The target is a peptidase S24/S26A/S26B/S26C domain-containing protein from Chromatiaceae.

Target sequence: MKLHHQQAVLGPDGCLAAALDDGEQVVLRVTGDCMTPDLQDRAKVRVARSRLFVPGDVVAFYSVHQHRLMMHRFLGYVRSHGQWKLMTMADRGVRPDPLVAWPGVLGRVVAQSDRAYQVAPGKRLLAVGRYIVFCSRLLARHR

Starting minibinder: MSKKEKFIKAIKEFVEESKKKEEPFYKKNIEIDGFKLELRLAKNDGEHHFYVIIKNPKTNKRKAAIEVDANDEELEEVFEKAEKILQ

Modelled complex:
């Protein structure tokens, strides 16, 4: 508990979250091809603070599981251990990420390479569909 | 040496210094020619990630945070952004 908070404060997501709270811009570089074609490898993206996501948005977050900053597609909210968490998934992935707790959330990708980033309706529909499938799988495994 | 050249050199020196560190997270606050910067390294997944945080020198508020590869073109853009924040 305290260790994860210290990592957030000392790591890039801690200082990046503070910059977003001051109303300023955070610019990150995409790593890898996991979000292609929407987000290209090494492209610069701007992230804005957001407290509400809709399916299809791209969330920038710090993964305590992977120990790195990630930018993946938001599928929907899941209640886990008395808290609402975010289900996210790489566009080219086959399963969702470990659920994202709010302290790790930086914000929503709003621009790529100086152009506003707009989520195609098809990407939003796919995100909804994936959310339903994977939530159904979670419920089927619940005891 | 120009303000721009000093700015870029300081960031490149941090990048080289931080590569020698054992810690997975490393930061250094610097002040140079009126700029107040927080420079950071994160070692994740076998990769080094470098961030330049530009602060308002009067309020100490973080105004921008930019991930860089530390090439000259990119750092010139960061310098220009830092100048806008300073004025």
């Amino acid at each position: 508990m305290k260790l994860h908070h210290q990592q957030a404060v000392l790591g890039p997501d801690g200082c990046l979250a503070a910059a977003l709270d001051d109303g300023e811009q955070v610019v990150l570089r995409v790593t890898g091809d996991c979000m292609t074609p929407d987000l290209q490898d090494r492209a610069k993206v701007r992230v804005a603070r957001s407290r509400l996501f809709v399916p299809g948005d791209v969330v920038a977050f710090y993964s305590v599981h992977q120990h790195r900053l990630m930018m993946h597609r938001f599928l929907g909210y899941v209640r886990s251990h008395g808290q609402w968490k975010l289900m996210t998934m790489a566009d080219r992935g086959v399963r969702p990420d470990p659920l994202v707790a709010w302290p790790g959330v930086l914000g929503r990708v709003v621009a790529q390479s100086d152009r506003a980033y707009q989520v195609a309706p098809g990407k939003r529909l796919l995100a909804v569909g994936r959310y339903i499938v994977f939530c159904s799988r979670l419920l089927a495994r619940h005891r | 040496m120009s303000k721009k050249e000093k700015f870029i050199k300081a960031i490149k020196e941090f990048v080289e210094e931080s590569k020698k560190k054992e810690e997975p997270f490393y930061k250094k606050n610097i002040e140079i020619d009126g700029f107040k910067l927080e420079l950071r390294l994160a070692k994740n997944d076998g990769e080094h990630h470098f961030y330049v945080i530009i602060k308002n020198p009067k309020t100490n508020k973080r105004k921008a945070a930019i991930e860089v590869d530390a090439n000259d073109e990119e750092l010139e853009e960061v310098f220009e952004k830092a100048e806008k924040i300073l004025q």

Every structure and outcome here is a computer prediction of the interface, and none is a laboratory measurement.

## Candidate 1: R40L and R62H

Binder R40, on strand 2, touches target L10 and C15 and hydrogen-bonds to the L10 backbone. Loop residue R62 meets target C15, A19 and D22. What happens with R40L and R62H?

Result: The pair is predicted to stabilize the complex greatly and becomes the running best. The binder repositions, with L40 against target A8, while H62 touches A18, A19 and D22 and adds a hydrogen bond to D22. Smaller, less charged side chains may suit this largely nonpolar surface, though neither mutation is tested alone.

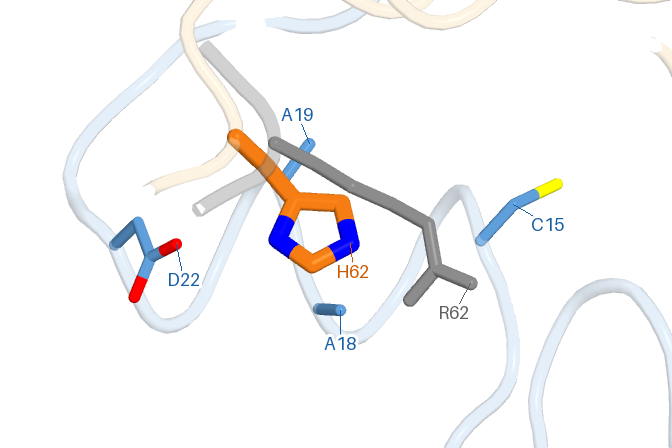
R62H beside target C15, A18, A19 and D22, with the old side chain gray, the new one orange and target residues blue. Each close-up shows one of several predicted models, with close polar atoms joined by dashes; some don't hold up in repeat predictions, and the text doesn't count them.

## Candidate 2: A65N and I66R

On binder strand 4, A65 touches target V26 and pairs backbones with V27, while I66 rests against V27. How do the polar replacements A65N and I66R fare?

Result: They are predicted to destabilize the complex severely and are dropped. No reliable binding arrangement emerges. Polar groups may be costly to bury against these valines.

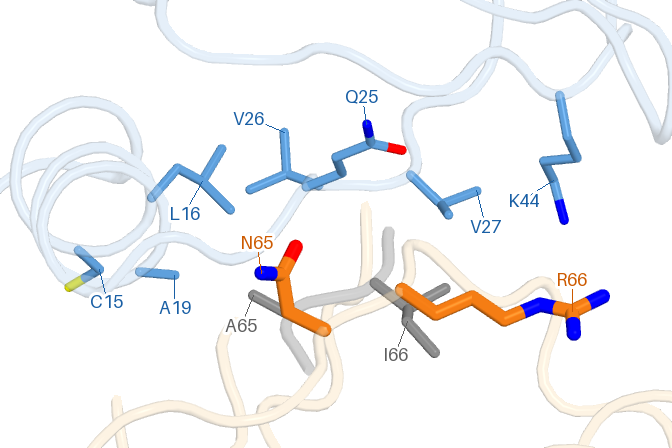
A65N and I66R near target A19, V26 and V27.

## Candidate 3: Y51F and I66V

Binder Y51, on strand 3, contacts target L16 and L69, and I66 contacts target V27. Does trimming them with Y51F and I66V matter?

Result: Predicted stability is about the same, so the running best stays. F51 touches target P12 and L16, and V66 still reaches V27. Both positions remain hydrophobic, which may be enough here.

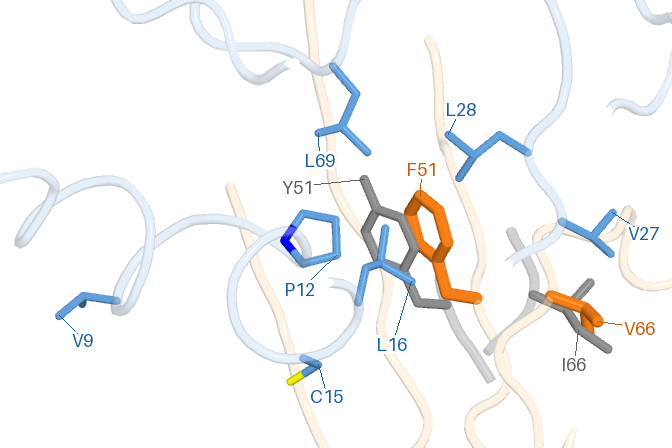
Y51F and I66V with target P12, L16, V27 and L69.

## Candidate 4: K63R and D69V

Binder K63, on strand 4, forms a salt bridge with target E24, and loop residue D69 forms one with target R29. What follows from K63R and D69V?

Result: The prediction hardly moves, and neither mutation is kept. R63 preserves the bridge to E24, while V69 lies against R29. The charge at binder position 69 seems dispensable.

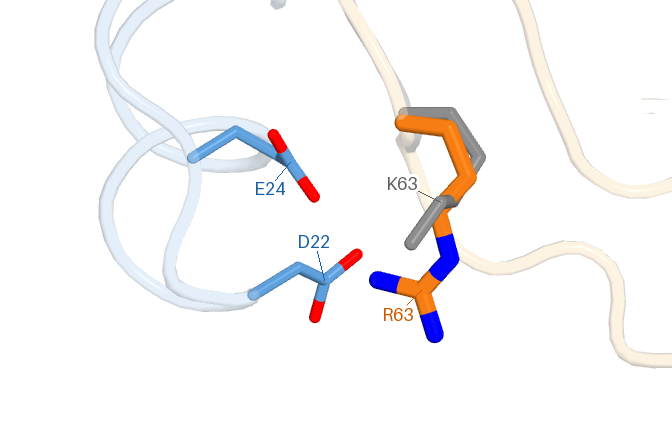
K63R beside target D22 and E24.

## Candidate 5: A65P and V68E

Binder A65 pairs with the backbone of target V27, and loop residue V68 only grazes target R29 and K44. What do A65P and V68E do?

Result: Strong destabilization is predicted, with no dependable placement of the binder, and both are discarded. Proline lacks the backbone NH used in strand pairing, a plausible cause, although E68 may contribute.

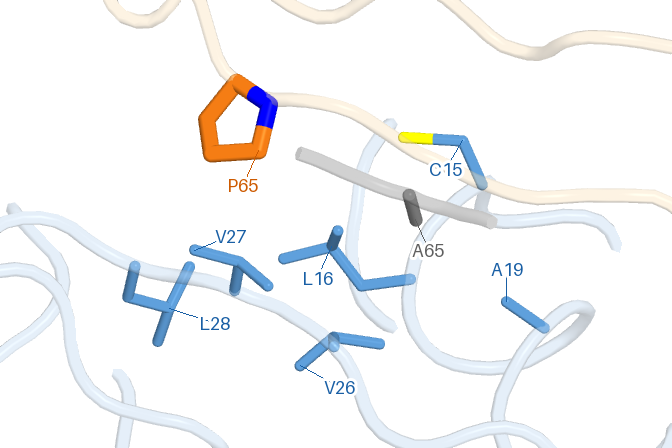
A65P laid onto the earlier design's pose, near target V26, V27 and L28.

## Candidate 6: P24A and A42V

Binder P24 sits in a loop without lasting target contact, and A42, on strand 2, touches target H5. How does the complex respond to P24A and A42V?

Result: This candidate is predicted to destabilize it and is set aside. A24 makes no lasting contact either, and V42 still touches H5, so the contacts leave the loss unexplained.

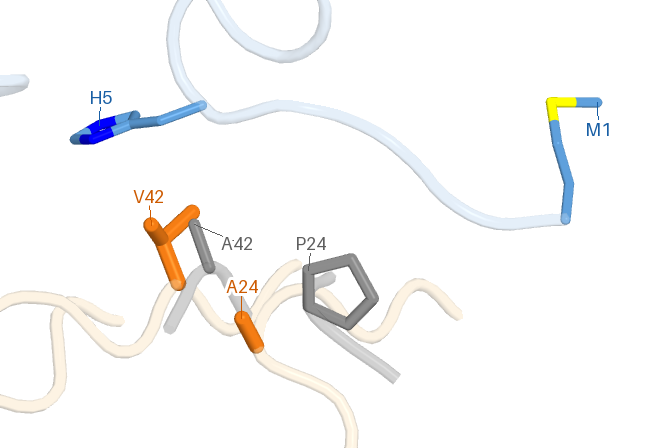
A42V and P24A, shown with target M1 and H5.

## Candidate 7: H62P and I66L

Binder H62 touches target A18 and A19 and hydrogen-bonds to D22, while I66 meets target V27. What is the effect of H62P and I66L?

Result: Predicted stability is essentially unchanged, and the running best stands. P62 keeps the alanine contacts but loses D22, and L66 still meets V27. The hydrogen bonds to D22 therefore appear optional.

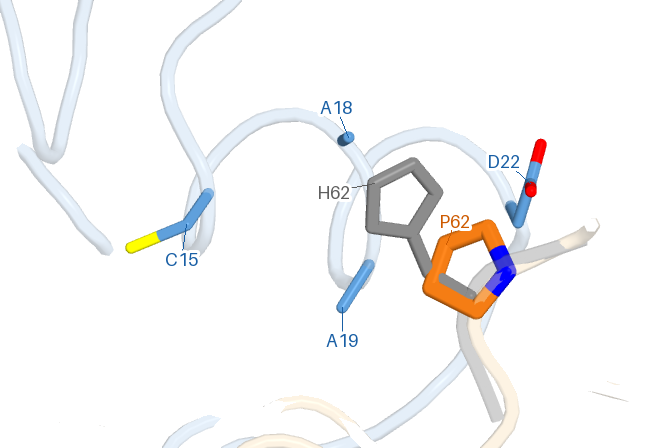
H62P next to target C15, A18, A19 and D22.

## Candidate 8: Y51F and H62F

Binder Y51 lies against target L16 and L69, and H62 against target A18, A19 and D22. What if Y51F and H62F put phenylalanine at both?

Result: The combination is predicted to destabilize the complex sharply and is not kept. The binder finds no convincing position. Since candidate 3 tolerates Y51F, suspicion falls on F62, whose larger ring may fit poorly against the target helix.

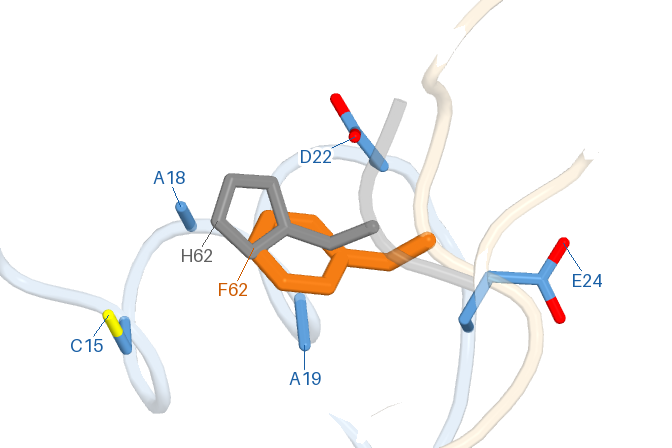
H62F near target A18, A19, D22 and E24.

## Candidate 9: F25L and A42Y

In the running best, binder F25 on strand 1 touches target H4 and A8, and A42 touches target H5. Where do F25L and A42Y lead?

Result: Together they are predicted to stabilize the complex, giving a new running best. L25 contacts target L10, while Y42 covers target G11 and P12 and hydrogen-bonds to the H67 backbone. Binder D45 also gains a salt bridge with target R68. Tyrosine's reach and hydroxyl plausibly help, though L25 may share the credit.

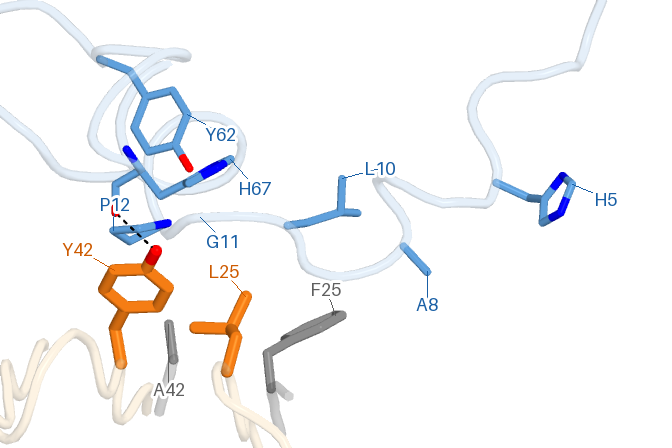
A42Y and F25L with target L10, G11, P12, Y62 and H67.

## Candidate 10: K27I and E67G

Binder K27, on strand 1, brushes target C15. Binder E67, on strand 4, pairs with target V27, touches L28 and R29, and hydrogen-bonds to the R29 backbone. What comes of K27I and E67G?

Result: A large destabilization is predicted, so both are left behind. I27 still only brushes C15, while G67 retains just the backbone pairing. Losing the glutamate's contacts is the likelier cause.

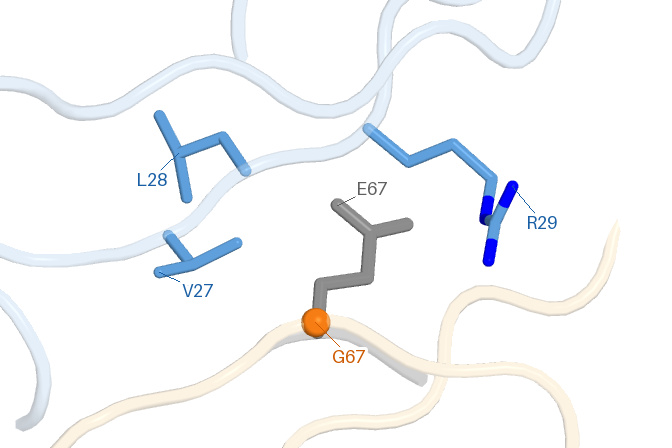
E67G opposite target V27, L28 and R29.

## Candidate 11: V68K and D69W

Binder V68 lightly touches target K44, and D69 now forms salt bridges with target R29 and R42. How do V68K and D69W affect the complex?

Result: They are predicted to destabilize it heavily, leaving no trustworthy arrangement, and are rejected. Candidate 4 tolerates losing the aspartate, so tryptophan's bulk or a lysine beside this positive patch is the more plausible problem.

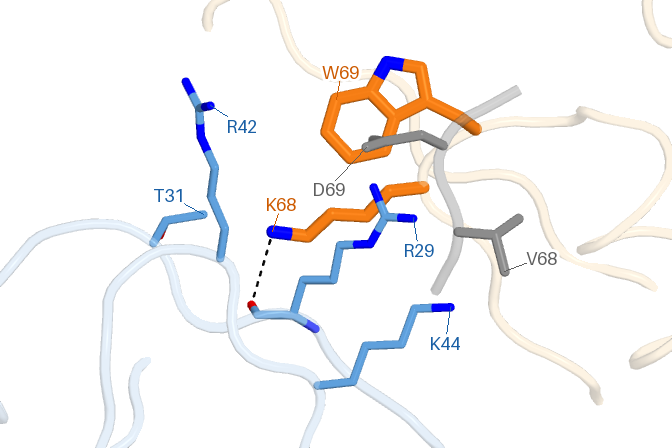
D69W and V68K near target R29, T31, R42 and K44.

## Candidate 12: H49E and A65V

Binder H49, on strand 3, makes faint contact with target T31, and A65 sits against target V26 and V27. What changes with H49E and A65V?

Result: The complex is predicted to be far less stable, and the running best holds. E49 grazes target P12, while V65 keeps the strand pairing and adds contacts with target L16 and A19. Those extra contacts could reflect crowding, or the new charge at 49 could be unfavorable.

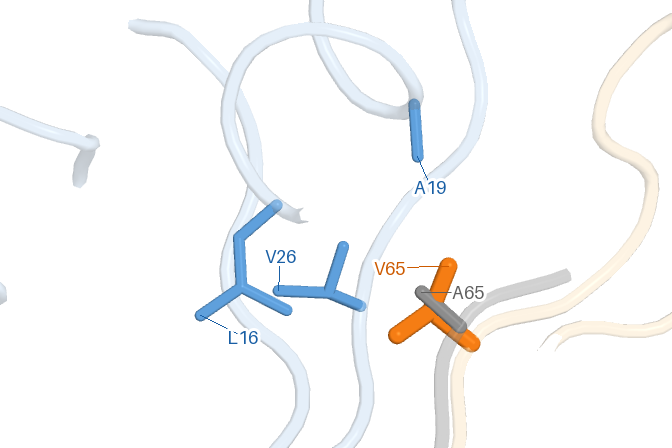
A65V among target L16, A19 and V26.

## Candidate 13: L25G and E74D

Binder L25 touches target L10, and E74, on helix 2, forms salt bridges with target R29 and K44. What does shortening both through L25G and E74D do?

Result: It is predicted to destabilize the complex, and neither mutation carries forward. The binder shifts, G25 loses steady contact, and D74 bridges only to R29, although binder E77 picks up target K44. Reduced reach at either position could explain the loss.

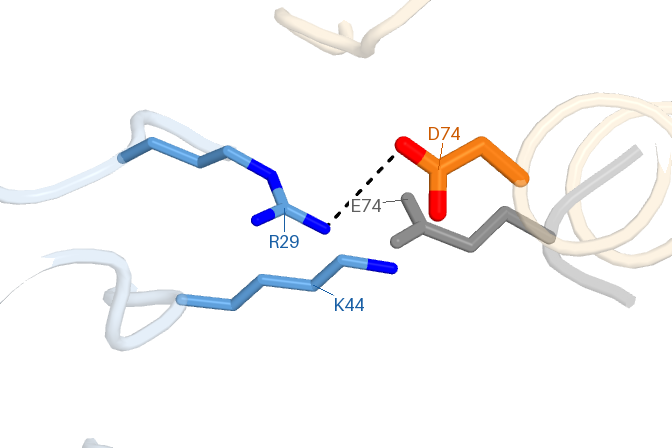
E74D facing target R29 and K44.

## Candidate 14: K27I and N44I

Binder K27 skims target C15, and N44, on strand 2, now hydrogen-bonds to the backbone of target H67. How do K27I and N44I compare with the running best?

Result: These mutations are predicted to stabilize the complex and are carried forward. I27 still skims C15, I44 lightly touches target Q66, H67 and R68, and binder L25 gains target G11. Such small contact changes explain little, but isoleucine favors strands and may steady the binder's sheet.

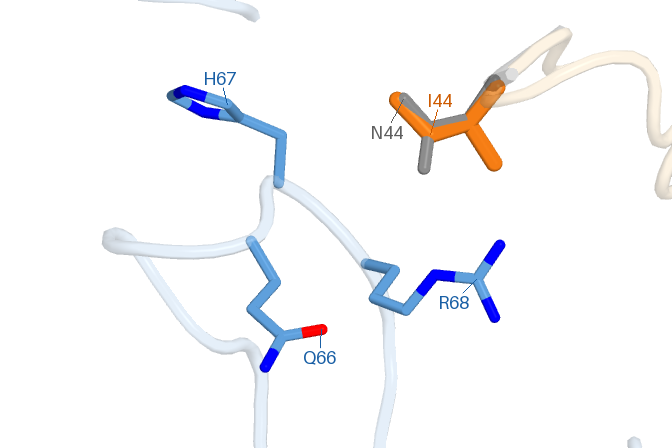
N44I alongside target Q66, H67 and R68.

## Candidate 15: L25T and E67W

Binder L25 now contacts target L10 and G11, while E67 lies along target V27, L28 and R29. What happens with L25T and E67W?

Result: The prediction is a major destabilization, so the pair is dropped. T25 has no steady contact, and W67 stays against the target strand but loses the hydrogen bond to the R29 backbone. G67 lacks that bond too, suggesting it matters, though T25 may also hurt.

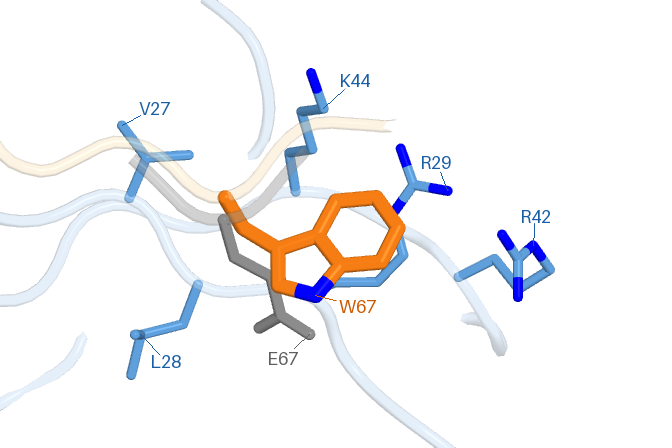
E67W with target V27, L28, R29, R42 and K44.

## Candidate 16: L25M and I66F

Binder L25 meets target L10 and G11, and I66 meets target V27. How do the hydrophobic swaps L25M and I66F turn out?

Result: They are predicted to destabilize the complex greatly and are not retained. M25 keeps only G11, and F66 spreads across target Q25 and V27. Binder residues 61 to 63 rearrange their contacts, and binder Y42 loses a hydrogen bond to target Y62. Position 66 tolerates valine and leucine, so a ring may be too bulky, but M25 could also be responsible.

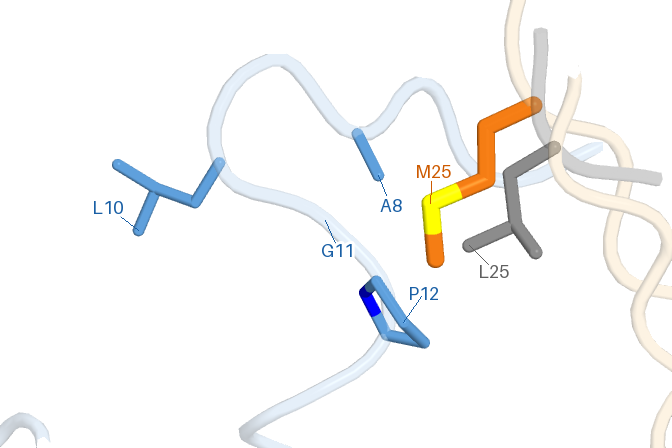
L25M near target A8, L10, G11 and P12.

## Candidate 17: E38K and Y42V

On binder strand 2, E38 just reaches target C15. Y42 touches target G11, P12 and H67 and hydrogen-bonds to target Y62 and the H67 backbone. What do E38K and Y42V bring?

Result: A severe destabilization is predicted, with no well-defined complex, and the running best remains. Valine cannot supply tyrosine's reach or hydroxyl, a likely factor, although the charge reversal at 38 is not tested separately.

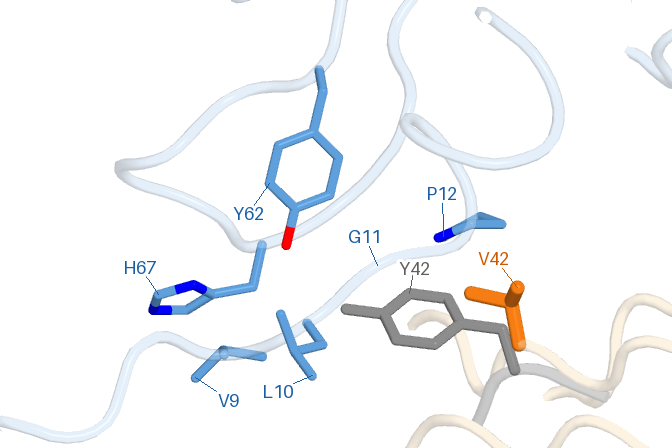
Y42V laid onto the earlier design's pose, near target G11, P12, Y62 and H67.

## Candidate 18: A65G and E67D

Binder A65 and E67 both pair with the backbone of target V27, and between them contact target V26, L28 and R29. What is the effect of shortening them with A65G and E67D?

Result: This is predicted to destabilize the complex strongly, and both are discarded. The binder's placement becomes uncertain. Glycine may loosen the strand, and aspartate may fall short of the R29 backbone.

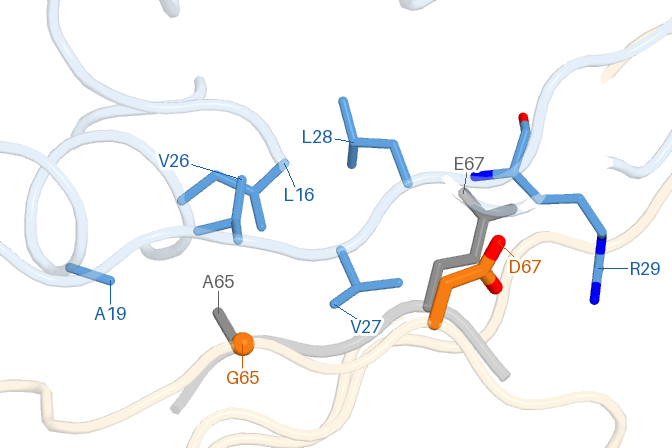
E67D and A65G opposite target V26, V27, L28 and R29.

## Candidate 19: I27A and H62Q

Binder I27 is in marginal contact with target C15, while H62 meets target A18, A19 and D22. How does the complex take I27A and H62Q?

Result: It is predicted to become much less stable, so neither is adopted. A27 has no lasting contact, Q62 touches target C15 and A19, and binder L25 loses target L10 and G11. Since P62 gives up D22 without apparent cost, disturbed packing around strand 1 may matter more than that lost contact.

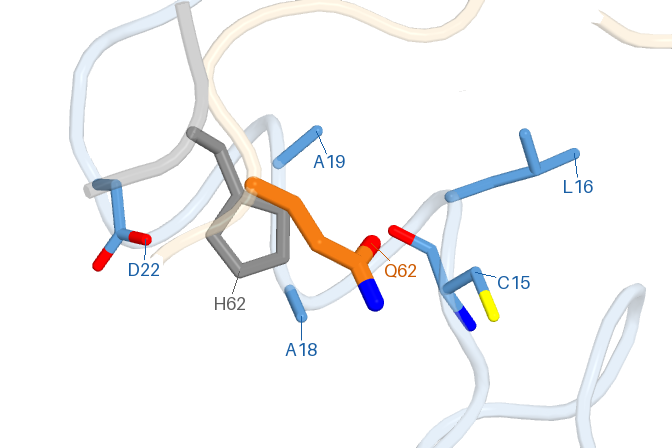
H62Q beside target C15, A18, A19 and D22.

## What the predictions favor

The overall best is candidate 14, which carries F25L, K27I, R40L, A42Y, N44I and R62H. It is predicted to form a far more stable complex than the starting design, with a confidently modelled interface.

Final minibinder: MSKKEKFIKAIKEFVEESKKKEEPLYIKNIEIDGFKLELLLYKIDGEHHFYVIIKNPKTNKHKAAIEVDANDEELEEVFEKAEKILQ

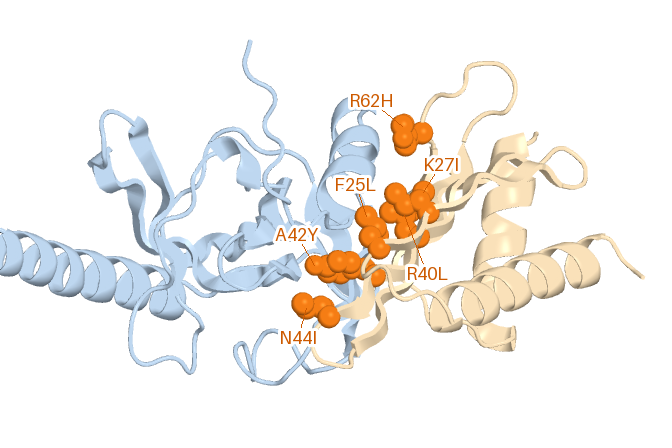
The final complex, with the target pale blue, the binder pale orange and side chains that differ from the start as orange spheres.

Because the mutations come in pairs, individual preferences are inferences. The predictions favor a binder strand that pairs with target V27, with alanine at binder position 65, an aliphatic residue (isoleucine, valine or leucine) at 66, and glutamate at 67 reaching the target R29 backbone.

They also favor hydrophobic cover for the target surface from L10 to L16, supplied by binder L25, L40, I53 and an aromatic ring at 51. Binder Y42 links target G11 and P12 to target Y62 and H67. Histidine or proline at binder 62 suits target A18 and A19, and isoleucines at binder 27 and 44 are favored together despite little direct contact.

Around this core, the favored design matches charges: binder D45 and E47 meet target R68, binder E74 meets target R29 and K44, and lysine or arginine at binder 63 meets target E24. Binder D69 bridges to target R42, though valine is tolerated there in an earlier design.

The predictions argue against replacing binder A65, Y42 or E67, shrinking L25, charging position 66 or 68, and placing large aromatic rings at 62, 66 or 69.